The target is a YCII-related domain-containing protein from Xanthobacter.

Target sequence: MIFVVHRIDAPGKSAERTRLRAAHIDYLKAFEDRILAAGPYCDPETGEDRGSMFLIECDTLAQARAFAQDDPFTGAGIFSDLQVWEWTRRMGSLAFSPKG

Starting minibinder: MSEAELRAMSAEELRAELRRLIAYFRRNADLPGKESFLRMFRRRAASDSPRDRRRGIRNILRLIARYGPEGLQ

Structure prediction before any mutation:
């Protein structure tokens, strides 16, 4: 199953992001073979990142929610909104291939 | 530990090894957000999937190497 993890950044969390950046990267590397796509939402008028989205392959919704909840960023209050939904590709040619 | 060694281990051996590494990581690794990693590794140890247990072992060894006492230069 594929899940979308949708996150909106809370304002004023620059210090927390800096402190936890290495831990966050290490956390994502622990899931690199399940992550099909990941990237920030960017405001094209300001160049500022506003959030991020992951497409992740998990066996259950509980696993996808655990992925989102256990990120060191989540516990530090970096996100003002966090949603997890099942996602289905209806159209598009991008290939998603988990490692391993 | 090599991929060949991990793939030769039984599901029970993988769980026991990952639990041993979790105990070591808890005592010895120093990093921000450590409790988040402990929750993630414990979930992988509890998984019925040998693939999840192998992922857990690979990832915890990497973190021990980076954040453990022997990983500092």
């Amino acid at each position: 199953m594929i899940f979308v993890v949708h996150r909106i950044d809370a304002p004023g969390k620059s210090a927390e992001r800096t402190r936890l950046r290495a831990a966050h990267i290490d956390y994502l590397k622990a899931f690199e073979d399940r992550i099909l796509a990941a990237g920030p939402y960017c405001d094209p008028e300001t160049g500022e990142d506003r959030g991020s989205m992951f497409l992740i392959e998990c066996d259950t919704l509980a696993q996808a929610r655990a992925f989102a909840q256990d990120d060191p960023f989540t516990g530090a209050g970096i996100f003002s909104d966090l949603q997890v939904w099942e996602w289905t590709r209806r159209m598009g040619s991008l290939a998603f291939s988990p490692k391993g | 530990m090599s991929e060949a060694e991990l793939r030769a281990m039984s599901a029970e051996e993988l769980r026991a090894e990952l639990r041993r590494l979790i105990a070591y990581f808890r005592r010895n690794a120093d990093l921000p957000g450590k409790e988040s990693f402990l929750r993630m590794f414990r979930r992988r140890a509890a998984s019925d999937s040998p693939r999840d247990r192998r992922r857990g072992i690979r990832n915890i060894l990497r973190l021990i190497a980076r954040y453990g006492p022997e990983g500092l230069q």

All structures and binding effects here are computed estimates that experiments would have to confirm.

## Round 1: Arg55 and Leu63

Q: In the binder's helix 4, Arg55 forms a salt bridge with the target's Asp33 but lies near its Arg34, while Leu63 rests against its Asp26. Could R55L+L63V give the binder a tighter hold?

A: Yes, a tighter hold is predicted. Leu55 only grazes Asp33, and Val63 makes no lasting contact. Relieving repulsion from Arg34 may outweigh the lost bridge, though neither substitution is tested alone. This becomes the template, the best design so far, on which the next round builds.

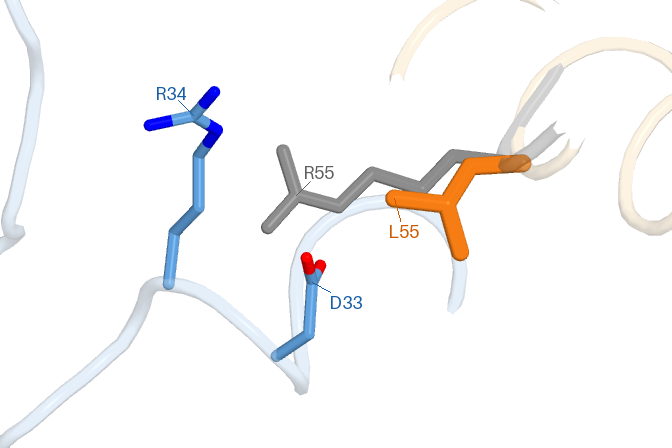
R55L beside the target's Asp33 and Arg34, with the old side chain gray, the new one orange and target residues blue. In every panel, a dashed line is a polar contact in that particular model; the text goes by what most predictions agree on, which may be fewer bonds.

## Round 2: Arg44, Arg51 and Arg66

Q: The binder's Arg44 (helix 3) hydrogen-bonds to the target's Ala30 backbone, while Arg51 and Arg66 (helix 4) pair with the target's Asp33 and Asp26. How would you describe the impact of R44I+R51K+R66M on binding?

A: Strongly negative, by prediction. No reliable bound structure emerges. Isoleucine and methionine cannot supply the arginines' polar contacts, a plausible cause, but the individual effects are unresolved.

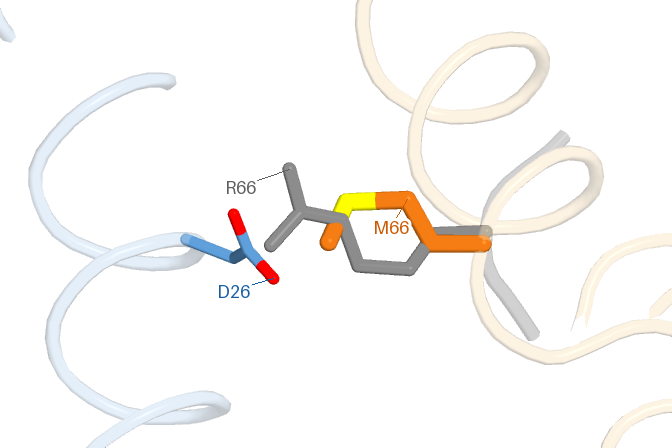
R66M with the target's Asp26.

## Round 3: Leu55

Q: The template's Leu55 only brushes the target's Asp33. Explain what L55S does to binding.

A: It enhances predicted binding. Ser55 lightly touches the target's Ala30, and the binder's Asn59 loses its hydrogen bond to that residue's backbone. The contacts do not explain the gain, though a small polar group may suit this charged neighbourhood. Ser55 joins the template.

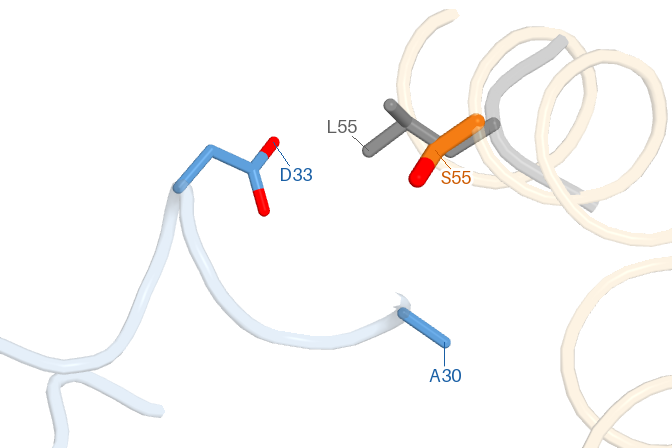
L55S with the target's Ala30 and Asp33.

## Round 4: Arg62

Q: Arg62, in the binder's helix 4, forms a salt bridge and a backbone hydrogen bond with the target's Asp26 and leans on its Lys29. How would you characterise the impact of R62M on the bound state?

A: The modelled bound state is greatly destabilised. Met62 hardly reaches either residue, and the return of the binder's Asn59 hydrogen bond does not compensate. Arginine's charged, hydrogen-bonding tip appears essential here.

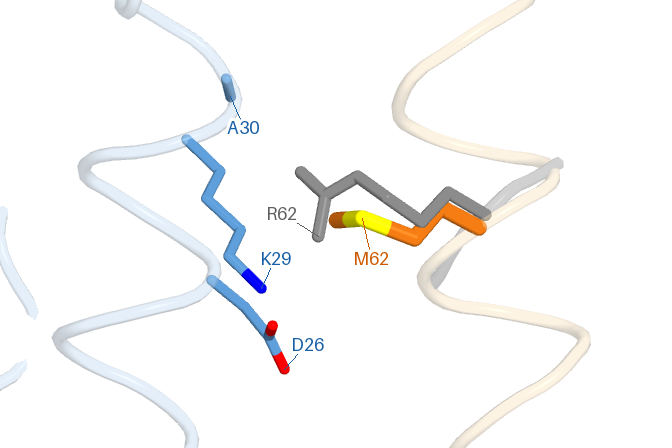
R62M with the target's Asp26, Lys29 and Ala30.

## Round 5: Phe37, Asn59 and Arg62

Q: The binder's Phe37 (helix 3) covers the target's Ala23, Asp26 and Tyr27, Asn59 meets its Ala30, and Arg62 grips its Asp26. Could F37V+N59P+R62K tighten the hold?

A: No, a far looser hold is expected. Val37 skims the target's Ala23 and Pro72, Pro59 stays against Ala30, and Lys62 leaves Asp26 for faint contact with the target's Glu32. Lost packing, a proline straining helix 4 and the broken salt bridge could all contribute.

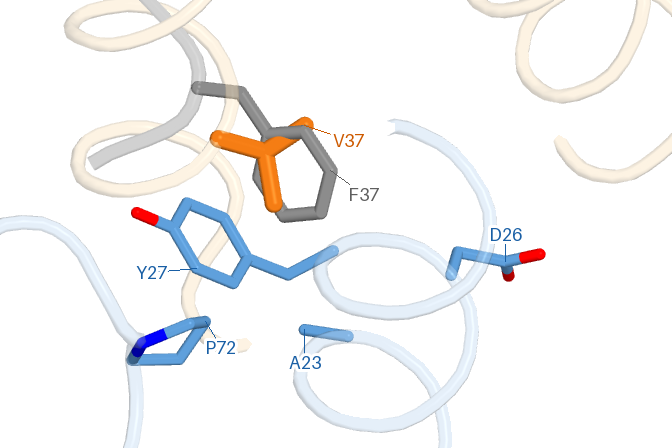
F37V with the target's Ala23, Asp26, Tyr27 and Pro72.

## Round 6: Arg44, Arg62 and Tyr67

Q: The binder's Arg44 hydrogen-bonds to the target's Ala30, while Arg62 and Tyr67 (helix 4) bond to the target's Asp26. What is the impact of R44V+R62K+Y67F?

A: Very negative, most likely: the prediction yields no dependable complex. Each substitution removes or alters a hydrogen-bond donor, and this round cannot separate their costs.

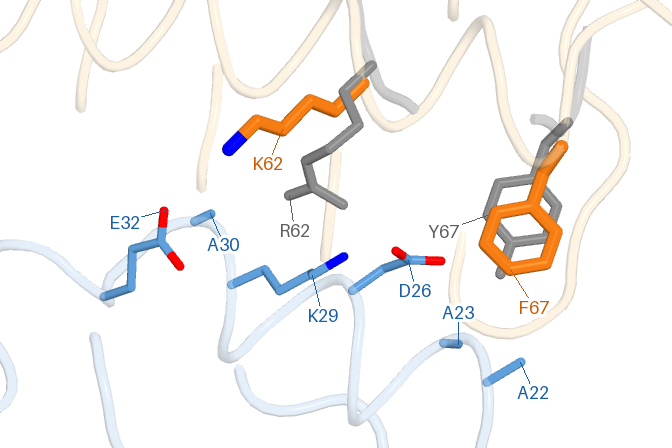
R62K+Y67F laid onto the template's pose, near the target's Ala22, Ala23, Asp26, Lys29, Ala30 and Glu32.

## Round 7: Arg43

Q: Arg43, in the binder's helix 3, lies against the target's Ala66 and forms a salt bridge with its Asp70. Explain what R43N does to binding.

A: It leaves predicted binding about unchanged. Asn43 makes only slight contact with either residue, while the binder's Arg39 settles against Asp70 and may cover for it. The template keeps Arg43.

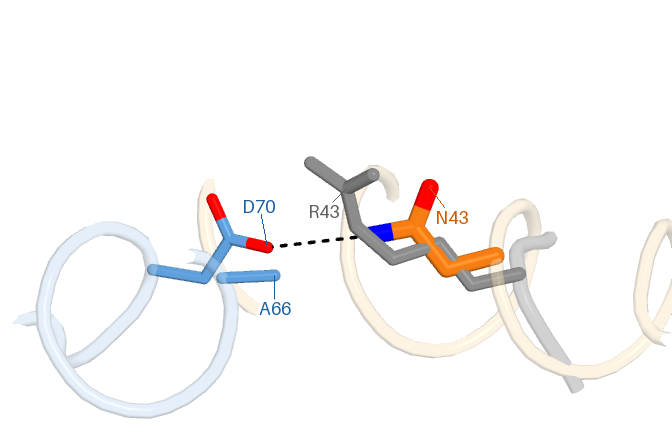
R43N with the target's Ala66 and Asp70.

## Round 8: Pro32

Q: The binder's Pro32 sits in a loop, against the target's Leu20. How does P32K affect the bound state?

A: The computed bound state is destabilised. Lys32 lies against the target's Arg19 instead, and the binder's Arg44 gains contact with the target's Phe31. Lysine may loosen the loop, and it brings positive charge towards an arginine.

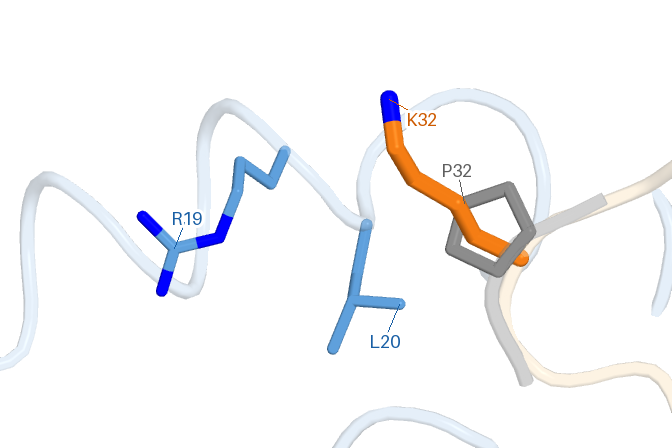
P32K with the target's Arg19 and Leu20.

## Round 9: Asn59

Q: Asn59, in the binder's helix 4, rests on the target's Ala30. Could N59D give a tighter hold?

A: No, the modelled hold is looser. Asp59 still touches Ala30, but the binder's Arg44 now sits near the target's like-charged Arg34. That repulsion, or a carboxylate pressed against a nonpolar residue, may account for the loss.

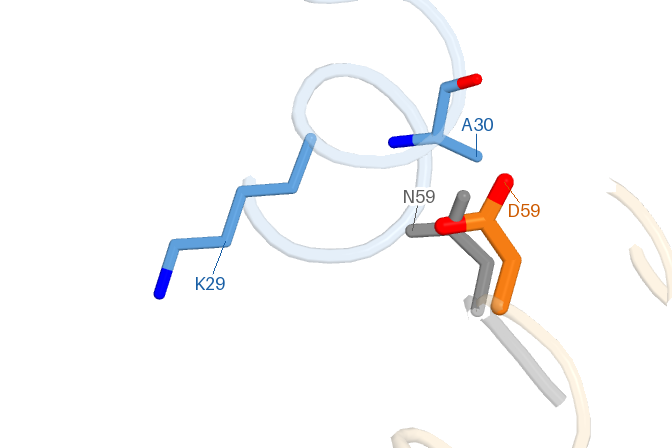
N59D with the target's Lys29 and Ala30.

## Round 10: Phe37, Arg58 and Tyr67

Q: The binder's Phe37 covers the target's Ala23, Asp26 and Tyr27, Arg58 (helix 4) has no consistent partner, and Tyr67 hydrogen-bonds to Asp26. How would you describe the impact of F37Y+R58A+Y67F?

A: Strongly negative, the prediction suggests, with no trustworthy binding arrangement. The hydroxyl added at 37 might crowd the interface, and the one removed at 67 costs a hydrogen bond, but neither is isolated here.

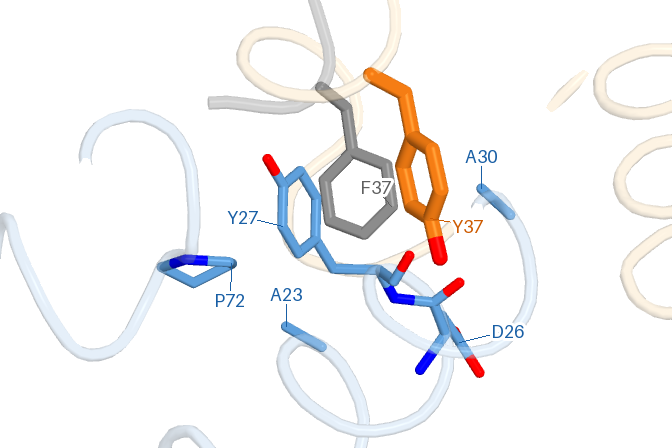
F37Y with the target's Ala23, Asp26, Tyr27, Ala30 and Pro72.

## Round 11: Arg62 and Arg66

Q: The binder's Arg62 and Arg66 each form a salt bridge with the target's Asp26. Explain what R62K+R66K does to binding.

A: It impairs predicted binding. Lys66 keeps its bridge, but Lys62 drifts off to graze the target's Glu32. The binder's Pro32 and Arg44 also lose packing against the target's Leu20 and Ala30. Position 62 is the likelier culprit, suggesting that charge alone cannot replace arginine's reach and hydrogen bonding.

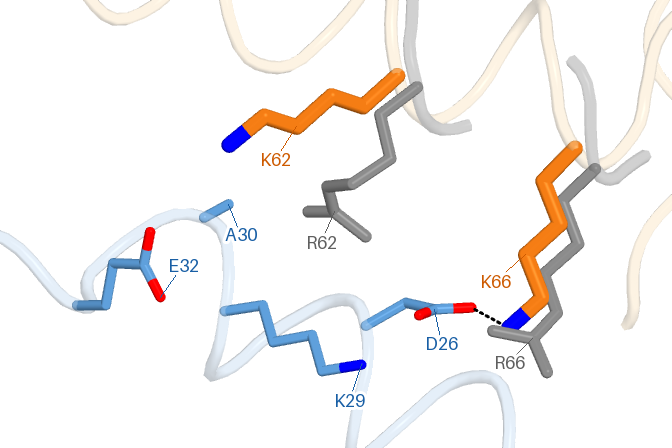
R62K+R66K with the target's Asp26, Lys29, Ala30 and Glu32.

## Round 12: Arg51, Arg66 and Tyr67

Q: The binder's Arg51 pairs with the target's Asp33, and Arg66 and Tyr67 engage the target's Asp26. How would you characterise the impact of R51E+R66P+Y67R on the bound state?

A: It is predicted to be severely destabilised, leaving no credible docked structure. Glu51 could repel Asp33, Pro66 could distort helix 4, and Arg67 lacks tyrosine's ring; any of these might be responsible.

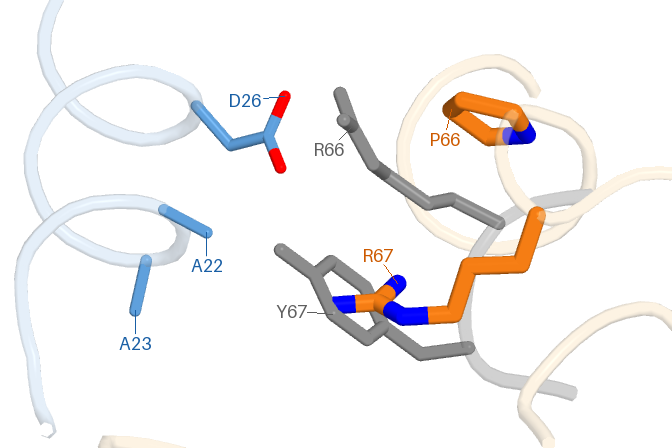
R66P+Y67R laid onto the template's pose, near the target's Ala22, Ala23 and Asp26.

## Round 13: Tyr67

Q: The binder's Tyr67 lies against the target's Asp26 and hydrogen-bonds to it. Could Y67F alone tighten the hold?

A: No, a much looser hold is computed. Phe67 only brushes the target's Ala22 and Asp26. Since just the hydroxyl is removed, its hydrogen bond probably anchors the ring. This substitution could suffice to explain rounds 6 and 10.

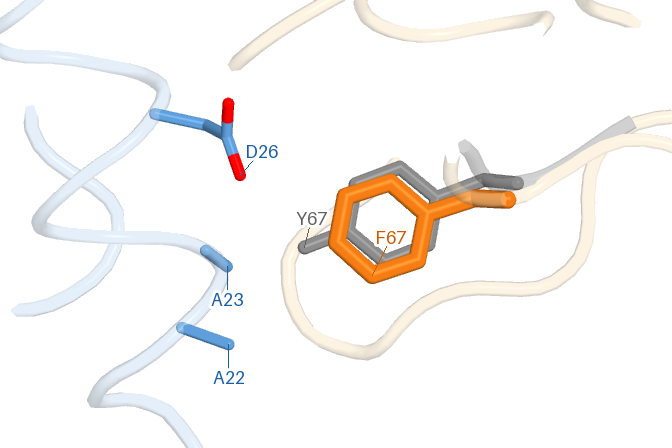
Y67F with the target's Ala22, Ala23 and Asp26.

## Round 14: Arg43 and Asp52

Q: The binder's Arg43 pairs with the target's Asp70, and Asp52 (helix 4) with the target's Arg34. What is the impact of R43D+D52Q on binding?

A: Heavily negative, in the model. Asp43 just reaches the target's Gln63, and Gln52 hydrogen-bonds to the target's Asp33 instead. Neutral asparagine is tolerated at 43, so repulsion from Asp70, the lost Arg34 bridge, or both may be to blame.

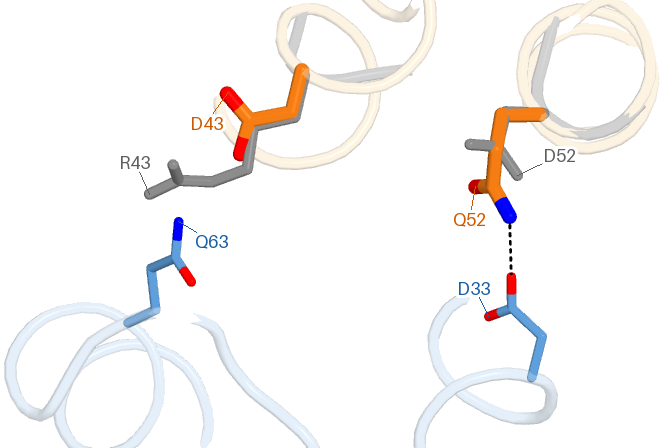
R43D+D52Q with the target's Asp33 and Gln63, the old binder laid onto the new pose.

## Round 15: Met40

Q: Met40, in the binder's helix 3, nestles against the target's Tyr27, Ala30 and Phe31. Explain what M40A does to binding.

A: It sharply impairs predicted binding, and no convincing complex forms. Alanine is probably too short to fill this hydrophobic patch, which methionine's long, flexible side chain can follow.

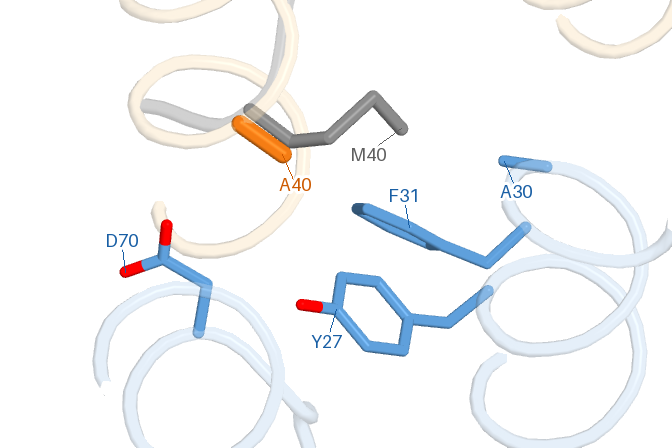
M40A with the target's Tyr27, Ala30, Phe31 and Asp70.

## Round 16: Ser36, Phe37 and Arg66

Q: The binder's Ser36 (helix 3) hydrogen-bonds to the target's Asp70 backbone and touches its Pro72. Phe37 covers the target's Ala23, Asp26 and Tyr27, and Arg66 pairs with Asp26. How does S36N+F37L+R66K affect the bound state?

A: The modelled bound state is stabilised. Asn36 and Lys66 preserve their predecessors' contacts, while Leu37 concentrates on Tyr27. The binder's Leu31 and Val63 now meet Ala23 and Asp26, although its Pro32 leaves the target's Leu20. Leucine may let the surfaces settle together, but no single substitution can take the credit. All are kept.

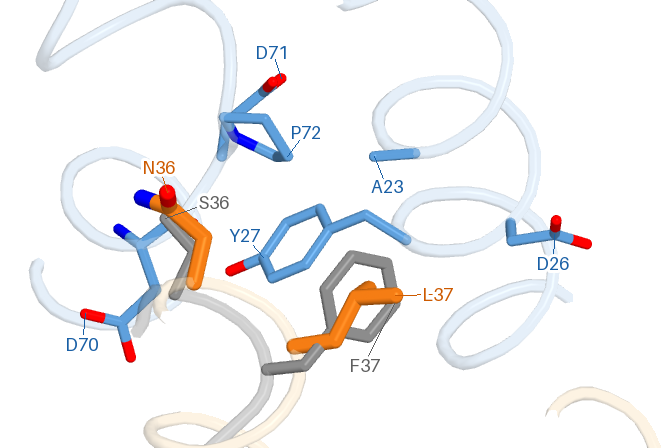
S36N+F37L with the target's Ala23, Asp26, Tyr27, Asp70, Asp71 and Pro72.

## What this target wants

The best design comes from round 16. It carries S36N+F37L+R55S+L63V+R66K and is predicted to bind far better than the start, with a confidently modelled interface.

Final sequence: MSEAELRAMSAEELRAELRRLIAYFRRNADLPGKENLLRMFRRRAASDSPRDRRSGIRNILRVIAKYGPEGLQ

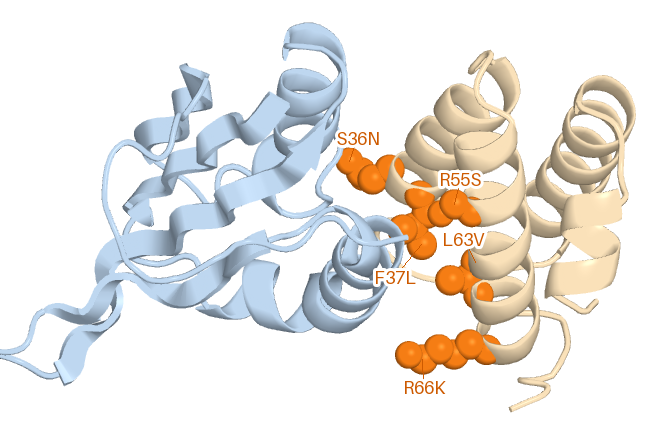
The final complex, target pale blue and binder pale orange, with side chains that differ from the start as orange spheres.

The predictions favor a hydrophobic centre bordered by polar anchors. The target's Tyr27, Ala30 and Phe31 call for a long nonpolar side chain at binder position 40, with leucine or phenylalanine beside it at 37. The target's Asp26 is best served by arginine at 62, tyrosine at 67 and either arginine or lysine at 66.

Around these, the favored binder has a polar residue at 36 and Arg39 facing the target's Asp70, Arg44 at the target's Ala30 backbone, and Arg51 and Asp52 opposite the target's Asp33 and Arg34, though none of these is tested alone. Proline at 32, neutral asparagine at 59 and small, polar serine at 55 are preferred, while 43 accepts arginine or asparagine.

The predictions argue most clearly against shrinking the binder's Met40, replacing its Arg62 or removing its Tyr67 hydroxyl. Lysine at 32 and aspartate at 59 also fare worse, and, on evidence from combined substitutions only, so do prolines in helix 4 and acidic side chains facing the target's aspartates.